# Reading a minibinder's interface with lachrymatory-factor synthase

The target is lachrymatory-factor synthase: MEQNISSEQKWEARVSTKLEKATAHQIWPLLKDFFGLHKWFPGLAVCYGIHGNNGEPGCVRYCAGSGIKADESNGDKPGPSWSTERLLAIDHSQMKFSYEIVDCNIGFKSYVSSMKVVPAGGGGGGGCVVEWCFRVDPVVGWKFEDLVGRYEVGLQLMTKKMEAAVSE

The starting minibinder has 70 residues: MFYGLKTPESAEEFLKELFLHLRRRAGMSYEEAVKPVEEFIENMSGLSEELAEIMKKAKEKFEEFAKKQK

Folding the sequences together gives this model.
């Protein structure tokens, strides 16, 4: 390693997907349901509140499912990934919220993230864009690009399910 | 890519471990833990024909296991 090791740097990324058949007003009610994420995020088996009232800053959700695992070759049993996550802020006029992971078994430290729905513009009621940003300490045993790729796929699957639900 | 769900055998083990996790960590009763596992099976089955076949086979083995946990 060089003397100036970049392992102290935060990993930060933004992923997005465009929905052609759903407006921001149709998507935001689904996304803002902080304790209801498992309805839309396919790999998540449970999501329920363990502290506070749904959608109020300071509330905490427990999430578990088929998520990110560092390395299957270590002989670990295939078990759920889990996290407890606190809503930090929510802005209904900007259709954005931020949250942090308080505890987890996936090796994330100092994790903060946000999700935002951006109207496509125009008066025709065409689509929207969903953005998902994260900032986290470098995750031991991972490559940044692989983590970003997992977020991209997860966002695409979630928004596809949301779009289908509101456009039918 | 869904960790642990690439084959019927790995999916069976994942469903068992998910159930046990909900029982132990969340303190859920048998009935409380079975429902989210069954819902997860349905959601994963809806993503593709390949996952649907994997989950169908894993569900049978999971249900046999779950009966013994009552």
């Amino acid at each position: 390693m060089e003397q100036n090791i970049s392992s102290e740097q935060k990993w930060e990324a933004r992923v997005s997907t465009k929905l052609e058949k759903a407006t921001a007003h149709q998507i935001w009610p689904l996304l803002k349901d902080f304790f209801g994420l498992h309805k839309w995020f396919p790999g998540l088996a449970v999501c329920y509140g363990i502290h506070g009232n749904n959608g109020e800053p300071g509330c905490v959700r427990y999430c578990a499912g088929s998520g990110i695992k560092a390395d299957e070759s270590n002989g670990d049993k295939p078990g759920p990934s889990w996290s407890t996550e606190r809503l930090l802020a929510i802005d209904h006029s900007q259709m954005k919220f931020s949250y942090e992971i308080v505890d987890c078994n996936i090796g994330f430290k100092s994790y903060v993230s946000s999700m935002k729905v951006v109207p496509a513009g125009g008066g025709g009621g065409g689509g929207c864009v969903v953005e998902w940003c994260f900032r986290v300490d470098p995750v031991v045993g991972w490559k940044f690009e692989d983590l970003v790729g997992r977020y991209e796929v997860g966002l695409q699957l979630m928004t596809k399910k949301m779009e289908a639900a509101v456009s039918e | 890519m869904f960790y642990g769900l690439k084959t019927p055998e790995s999916a069976e083990e994942f469903l068992k471990e998910l159930f046990l996790h909900l029982r132990r960590r969340a303190g859920m009763s048998y009935e409380e833990a079975v429902k989210p596992v069954e819902e997860f099976i349905e959601n994963m089955s809806g993503l593709s024909e390949e996952l649907a076949e994997i989950m169908k086979k894993a569900k049978e083995k999971f249900e046999e296991f779950a009966k013994k946990q009552k």

The site centres on target strands carrying Ala45, Val46, Tyr48, Tyr62 and Trp82. Around them lie loops at Pro42–Leu44, Ser66–Lys69 and Pro78–Pro80, and a helical stretch from Arg150 to Lys161. All structures and outcomes here come from computational prediction, not from measurement.

Each variant is built on the template, the best design so far. Below, residues belong to the binder unless assigned to the target.

## 1. S10F/F14Y/L22F

Ser10 grazes target Pro78, Phe14 nestles against target Gly65, Ser66 and Pro78–Pro80, and Leu22 rests on target Val46. Would S10F/F14Y/L22F outperform the starting design?

No, it is predicted to bind far less well, and it has no reliable placement on the target. All three side chains grow, so crowding is a plausible cause.

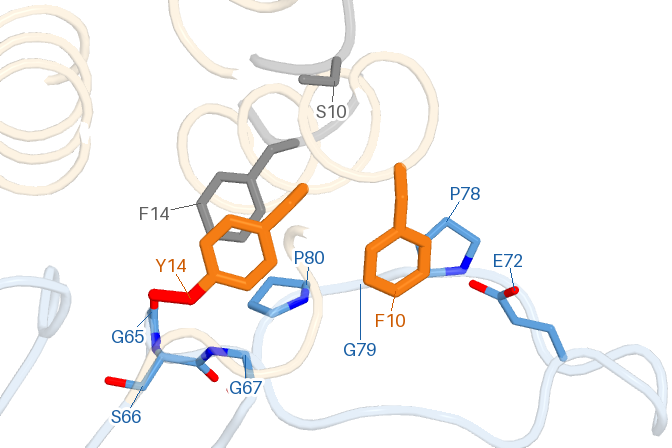
F14Y and S10F near target Gly65, Ser66 and Pro78–Pro80, with old side chains gray, new ones orange and target residues blue. The close-ups each come from a single predicted structure, whose polar contacts are dashed; only those that persist from model to model count as bonds in the text.

## 2. L5I/F40E

Leu5 brushes target Ser66, while Phe40 covers target Gly43, Leu44 and Ala45. Does binding survive L5I/F40E intact?

No, predicted binding weakens sharply, and the binder's position becomes uncertain. F40E is the likelier cause, since burying a charge where an aromatic ring sat is usually costly.

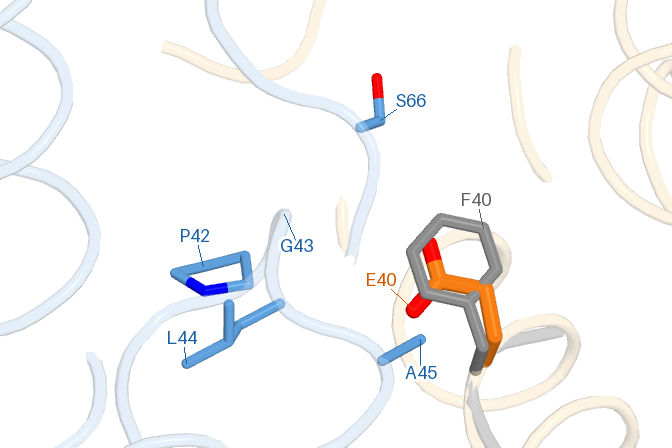
F40E, overlaid on the template's pose, beside target Pro42–Ala45.

## 3. M1E/Y3T/L22P

Met1 just reaches target Arg150. Tyr3 lies against target Lys69 and Pro78 and hydrogen-bonds to the target's Lys77 backbone, while Leu22 meets target Val46. How would M1E/Y3T/L22P change engagement?

Modelled engagement weakens greatly. Glu1 has no stable partner, Thr3 makes a backbone hydrogen bond to target Ser66, and Pro22 meets target Tyr48. Proline may distort the first helix, and losing the tyrosine ring could add to the cost.

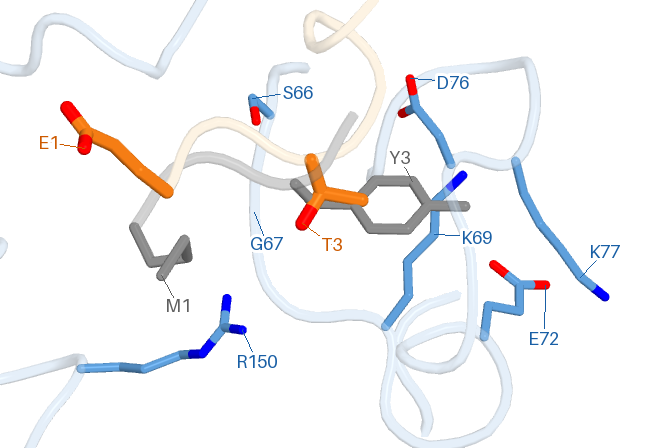
Y3T and M1E with target Ser66, Lys69, Lys77 and Arg150.

## 4. G4E/E17Q

Gly4 only skims target Pro78, and Glu17 rests on target Gly79. Is it true that G4E/E17Q would outperform the template?

It is: predicted binding improves, and this variant becomes the template. Glu4 lies against target Ser66, hydrogen-bonding to it and to the target's Gly67 backbone, although Tyr3 loses its hydrogen bond. Gln17 still meets target Gly79. The new polar contacts may explain the gain, but removing the charge at position 17 could also help.

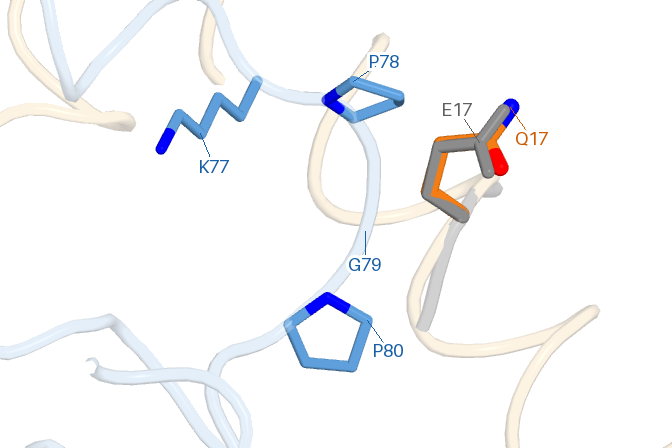
E17Q beside target Lys77–Pro80.

## 5. L22F/A26G

Leu22 sits on target Val46, and Ala26 lightly touches target Tyr48. Does binding hold up under L22F/A26G?

No, it falls steeply in the prediction. Phe22 still meets target Val46 and Gly26 has no lasting contact, while Glu4 and Phe14 lose some of their hold on target Gly65–Gly67. A bulkier ring may shift the binder, or glycine may loosen its loop.

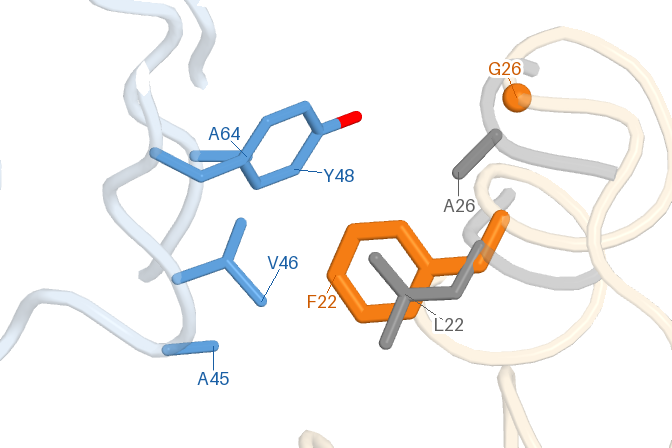
L22F and A26G near target Val46 and Tyr48.

## 6. H21M/R25Y

His21 hydrogen-bonds to target Tyr62 and leans on target Pro80 and Trp82. Arg25 also touches target Tyr62. What does H21M/R25Y do to engagement?

It weakens the computed engagement. Met21 contacts target Ala64 and Pro80 without replacing the hydrogen bond, and Tyr25 finds no regular partner. This patch seems to suit histidine's combination of a flat ring and polar nitrogens.

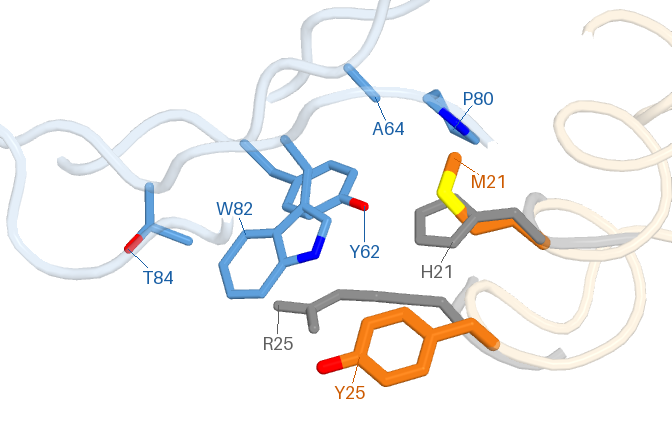
H21M and R25Y with target Tyr62, Ala64, Pro80 and Trp82.

## 7. E4D/H21Y/R25A

Glu4 hydrogen-bonds to target Ser66 and Gly67, while His21 and Arg25 both engage target Tyr62. Would E4D/H21Y/R25A beat the template?

No, it is predicted to fall far short, with no dependable bound arrangement. Aspartate may be too short, tyrosine too large or alanine too small, and these effects cannot be separated.

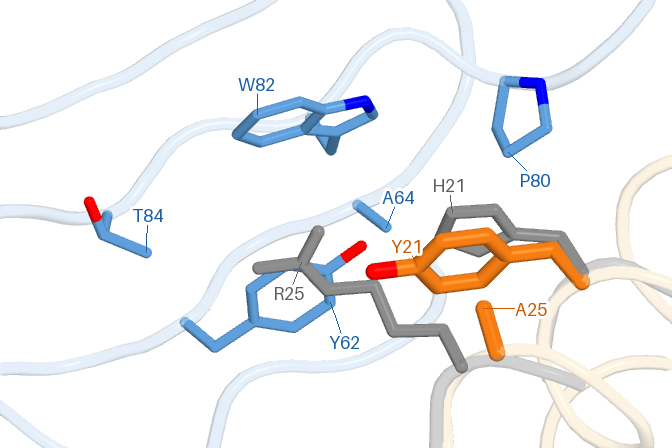
H21Y and R25A, overlaid on the template's pose, near target Tyr62, Pro80 and Trp82.

## 8. M1A/L22M

In this template, Met1 lies along target Arg150 and Val153, and Leu22 contacts target Val46. Does binding come through M1A/L22M intact?

No, it is expected to weaken. Ala1 only grazes target Gly67 and Arg150, while Met22 stays on target Val46. Asn43 gains a hydrogen bond to target Lys161, but Phe40 leaves target Ser66. Reduced nonpolar contact at the terminus, or a poorer fit at position 22, may be responsible.

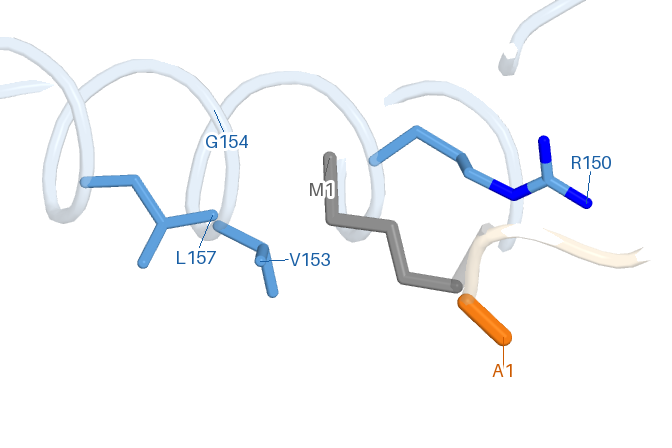
M1A beside target Arg150 and Val153.

## 9. F2K/L47V

Phe2 spans target Gly43 and Leu157, and Leu47 rests on target Pro42. How would F2K/L47V alter engagement?

Predicted engagement weakens. Val47 keeps target Pro42 and adds target Leu157, but Lys2 merely brushes target Arg150. The likelier problem is trading a hydrophobic ring for a positive charge near another positive charge.

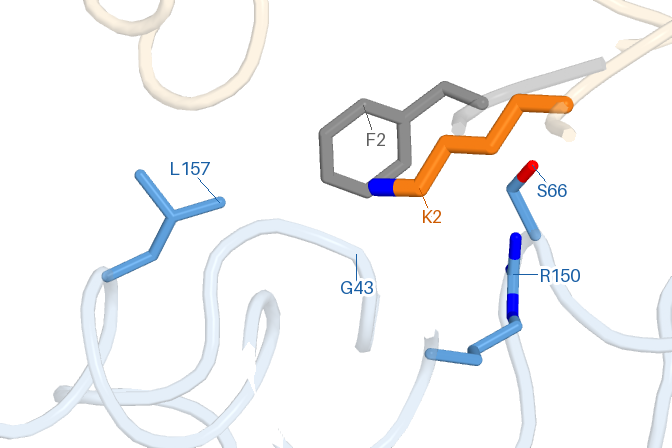
F2K with target Gly43, Arg150 and Leu157.

## 10. Q17T/F40W

Gln17 touches target Gly79, and Phe40 fits against target Gly43, Ala45 and Ser66. Would Q17T/F40W bind better than the template?

No, its modelled binding is much poorer. Thr17 retains target Gly79, and Trp40 hydrogen-bonds to the target backbone at Pro42 and Leu44 while keeping target Ala45 and Ser66. These contacts do not explain so large a drop. Tryptophan's bulk or threonine's low helix propensity might.

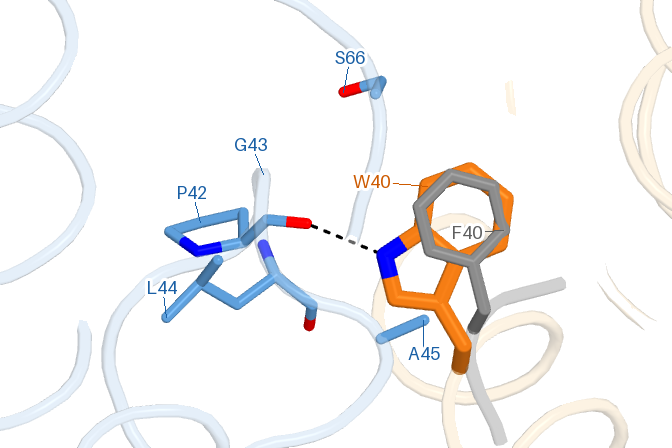
F40W against target Pro42–Ala45 and Ser66.

## 11. E4Q/F14Y

Glu4 bonds to target Ser66 and Gly67, and Phe14 sits among target Gly65, Ser66 and Pro80. Does binding withstand E4Q/F14Y?

No, the predicted loss is large. Both residues now hydrogen-bond to the target backbone, Gln4 at Gly79 and Tyr14 at Gly65. Positions 4, 14 and 40 all lose target Ser66, which suggests that even conservative changes can disrupt this cluster.

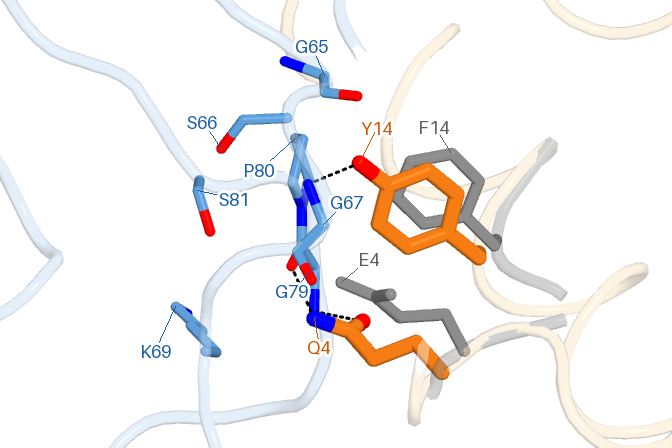
F14Y and E4Q among target Gly65, Ser66, Gly79 and Pro80.

## 12. R25K/L47Y

Arg25 leans on target Tyr62, and Leu47 on target Pro42. How does engagement respond to R25K/L47Y?

It weakens in the prediction. Lys25 scarcely reaches target Tyr62, while Tyr47 touches target Pro42 and Leu157. Tyr3 and Met44 gain contacts, but Phe40 loses target Ser66, so the larger ring may nudge the second helix out of place.

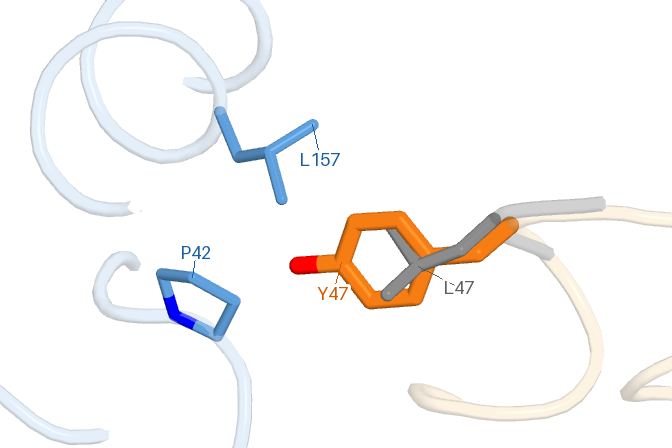
L47Y beside target Pro42 and Leu157.

## 13. L18R/L22N

Leu18 bridges target Ala45 and Pro80, and Leu22, one helical turn away, covers target Val46. Would L18R/L22N outperform the template?

No, computed binding is far weaker, and no trustworthy pose emerges. Charged and polar side chains probably give up water on this hydrophobic patch and get little in return.

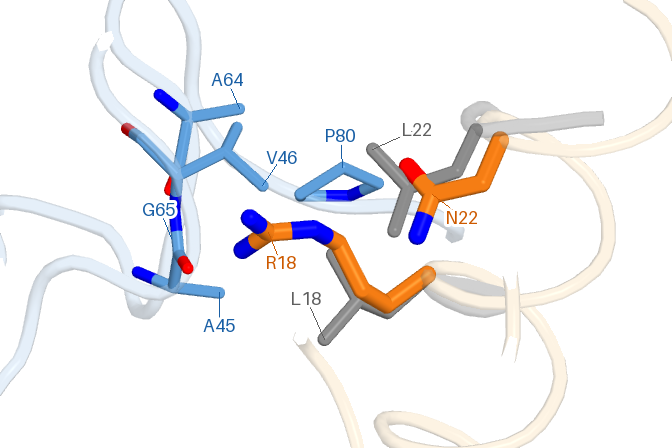
L18R and L22N, overlaid on the template's pose, near target Ala45, Val46 and Pro80.

## 14. R25K/Y30K

Arg25 contacts target Tyr62, whereas Tyr30 has no consistent partner on the target. Does binding survive R25K/Y30K?

Yes, predicted binding is about the same, and the template stays as it is. Neither lysine holds a target contact, though Asn43 gains a hydrogen bond to target Lys161. Lysine appears tolerable at position 25, which points to L47Y as the likelier cost in variant 12.

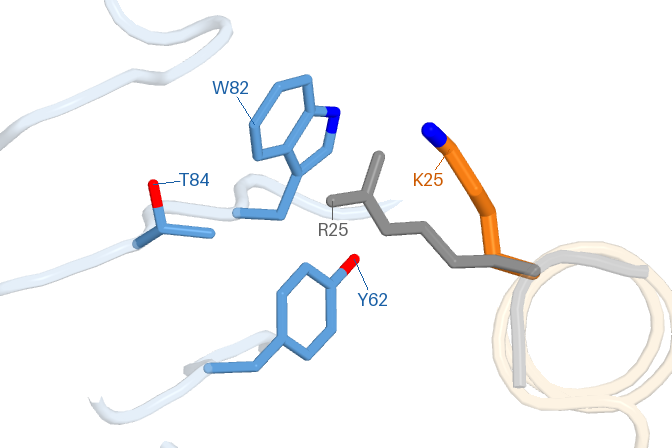
R25K near target Tyr62, Trp82 and Thr84.

## 15. M28F/G46E

Met28 skims target Tyr48, and Gly46 makes no lasting contact. How would M28F/G46E change engagement?

It strengthens predicted engagement, and both mutations join the template. Phe28 settles against target Tyr48, while Glu46 finds no partner. The pairing of aromatic rings is a likely reason, although replacing glycine may also steady the second helix.

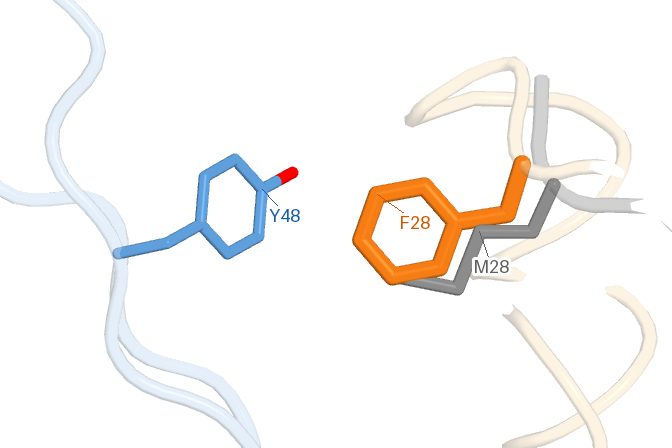
M28F beside target Tyr48.

## 16. Y3E/A26P/E32K

In this template, neither Tyr3 nor Glu32 holds a target contact, and Ala26 only brushes target Tyr48. Is it true that Y3E/A26P/E32K would bind better?

Yes, it is predicted to, and it becomes the template. Glu3 grazes target Arg150, while Pro26 and Lys32 have no stable partners. Elsewhere, Glu13 gains target Pro78, Phe14 gains target Gly79, and Arg25 hydrogen-bonds to target Tyr48. Proline may stiffen the loop carrying Arg25, and charge attraction at Glu3 may contribute.

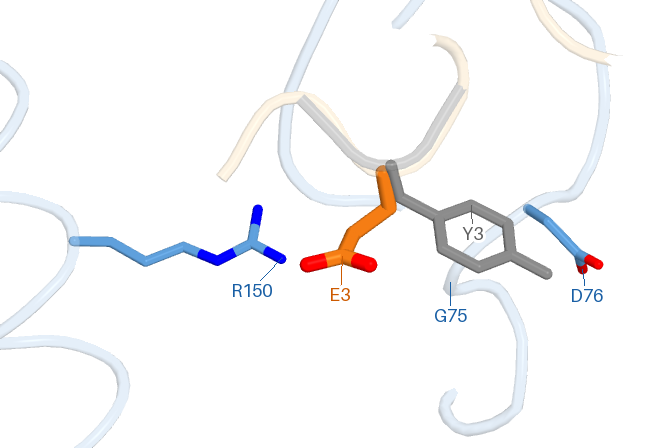
Y3E with target Gly75, Asp76 and Arg150.

## 17. Q17M/R25W

Gln17 now touches target Pro78, while Arg25 bonds to target Tyr48 and lies on target Tyr62. Does Q17M/R25W leave binding intact?

No, modelled binding drops sharply. Met17 contacts target Pro78 and Gly79, and Trp25 keeps target Tyr62 but lacks the hydrogen bond. A rigid, bulky ring may fit between these tyrosines less well than a slender polar chain, though Q17M could share the blame.

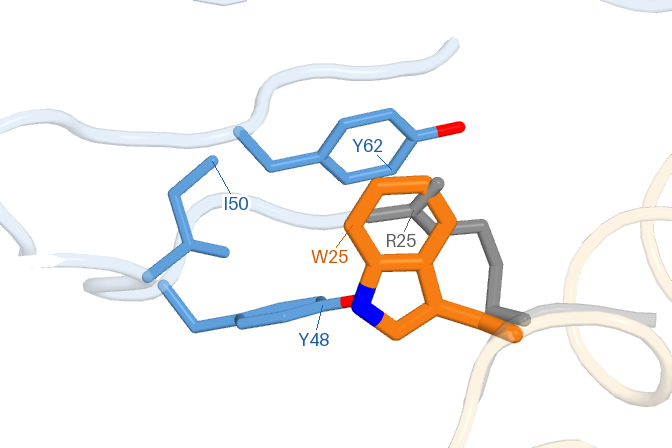
R25W among target Tyr48, Ile50 and Tyr62.

## 18. F14I/F28L

Phe14 fits against target Gly65, Ser66, Gly79 and Pro80, and Phe28 against target Tyr48. What happens to engagement with F14I/F28L?

It is predicted to weaken greatly. Ile14 reaches only target Pro78 and Gly79, Leu28 loses hold of target Tyr48, and the template's salt bridge from Glu4 to target Lys69 disappears. Hydrophobicity alone seems insufficient, and a ring's reach probably matters at one or both positions.

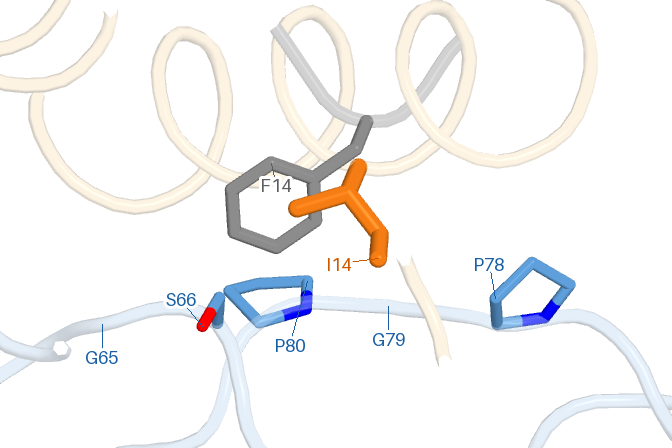
F14I with target Gly65, Ser66 and Pro78–Pro80.

## What this target wants

The best design is variant 16, which carries Y3E/G4E/E17Q/A26P/M28F/E32K/G46E and is predicted to bind far better than the start.

Its sequence is: MFEELKTPESAEEFLKQLFLHLRRRPGFSYEKAVKPVEEFIENMSELSEELAEIMKKAKEKFEEFAKKQK

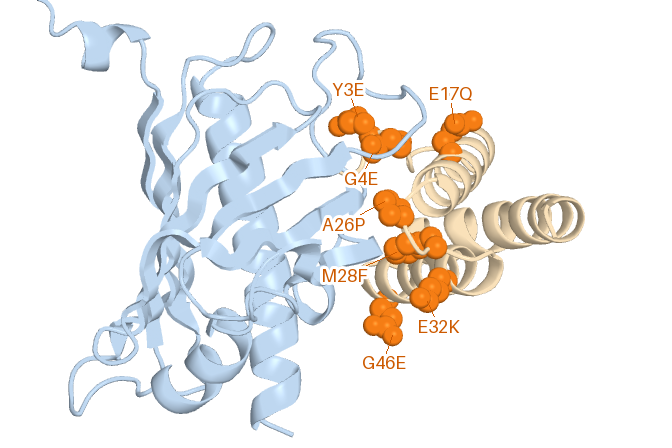
The final complex, with the target pale blue, the binder pale orange and side chains that differ from the start as orange spheres.

Because every variant combines mutations, preferences at single positions are inferences. The predictions favor a closely fitted hydrophobic core: Phe14 between target Ser66 and Pro80, Leu18 and Leu22 over target Ala45 and Val46, and Phe40 against target Gly43, Ala45 and Ser66. At the edges, they favor Met1 on target Val153, Phe2 and Leu47 around target Pro42, and Phe28 on target Tyr48.

Around that core, they favor polar side chains with the right reach: Glu4 for target Ser66 and Lys69, His21 for target Tyr62, and Arg25, perhaps braced by Pro26, for target Tyr48.

They disfavor charges in place of Phe2, Leu18 or Phe40, proline within the first helix, aliphatic replacements for the rings at 14 and 28, and larger aromatic side chains at 14, 21, 22, 25, 40 or 47. In these models, an extra hydrogen bond in the core is no substitute for a side chain of suitable size and shape.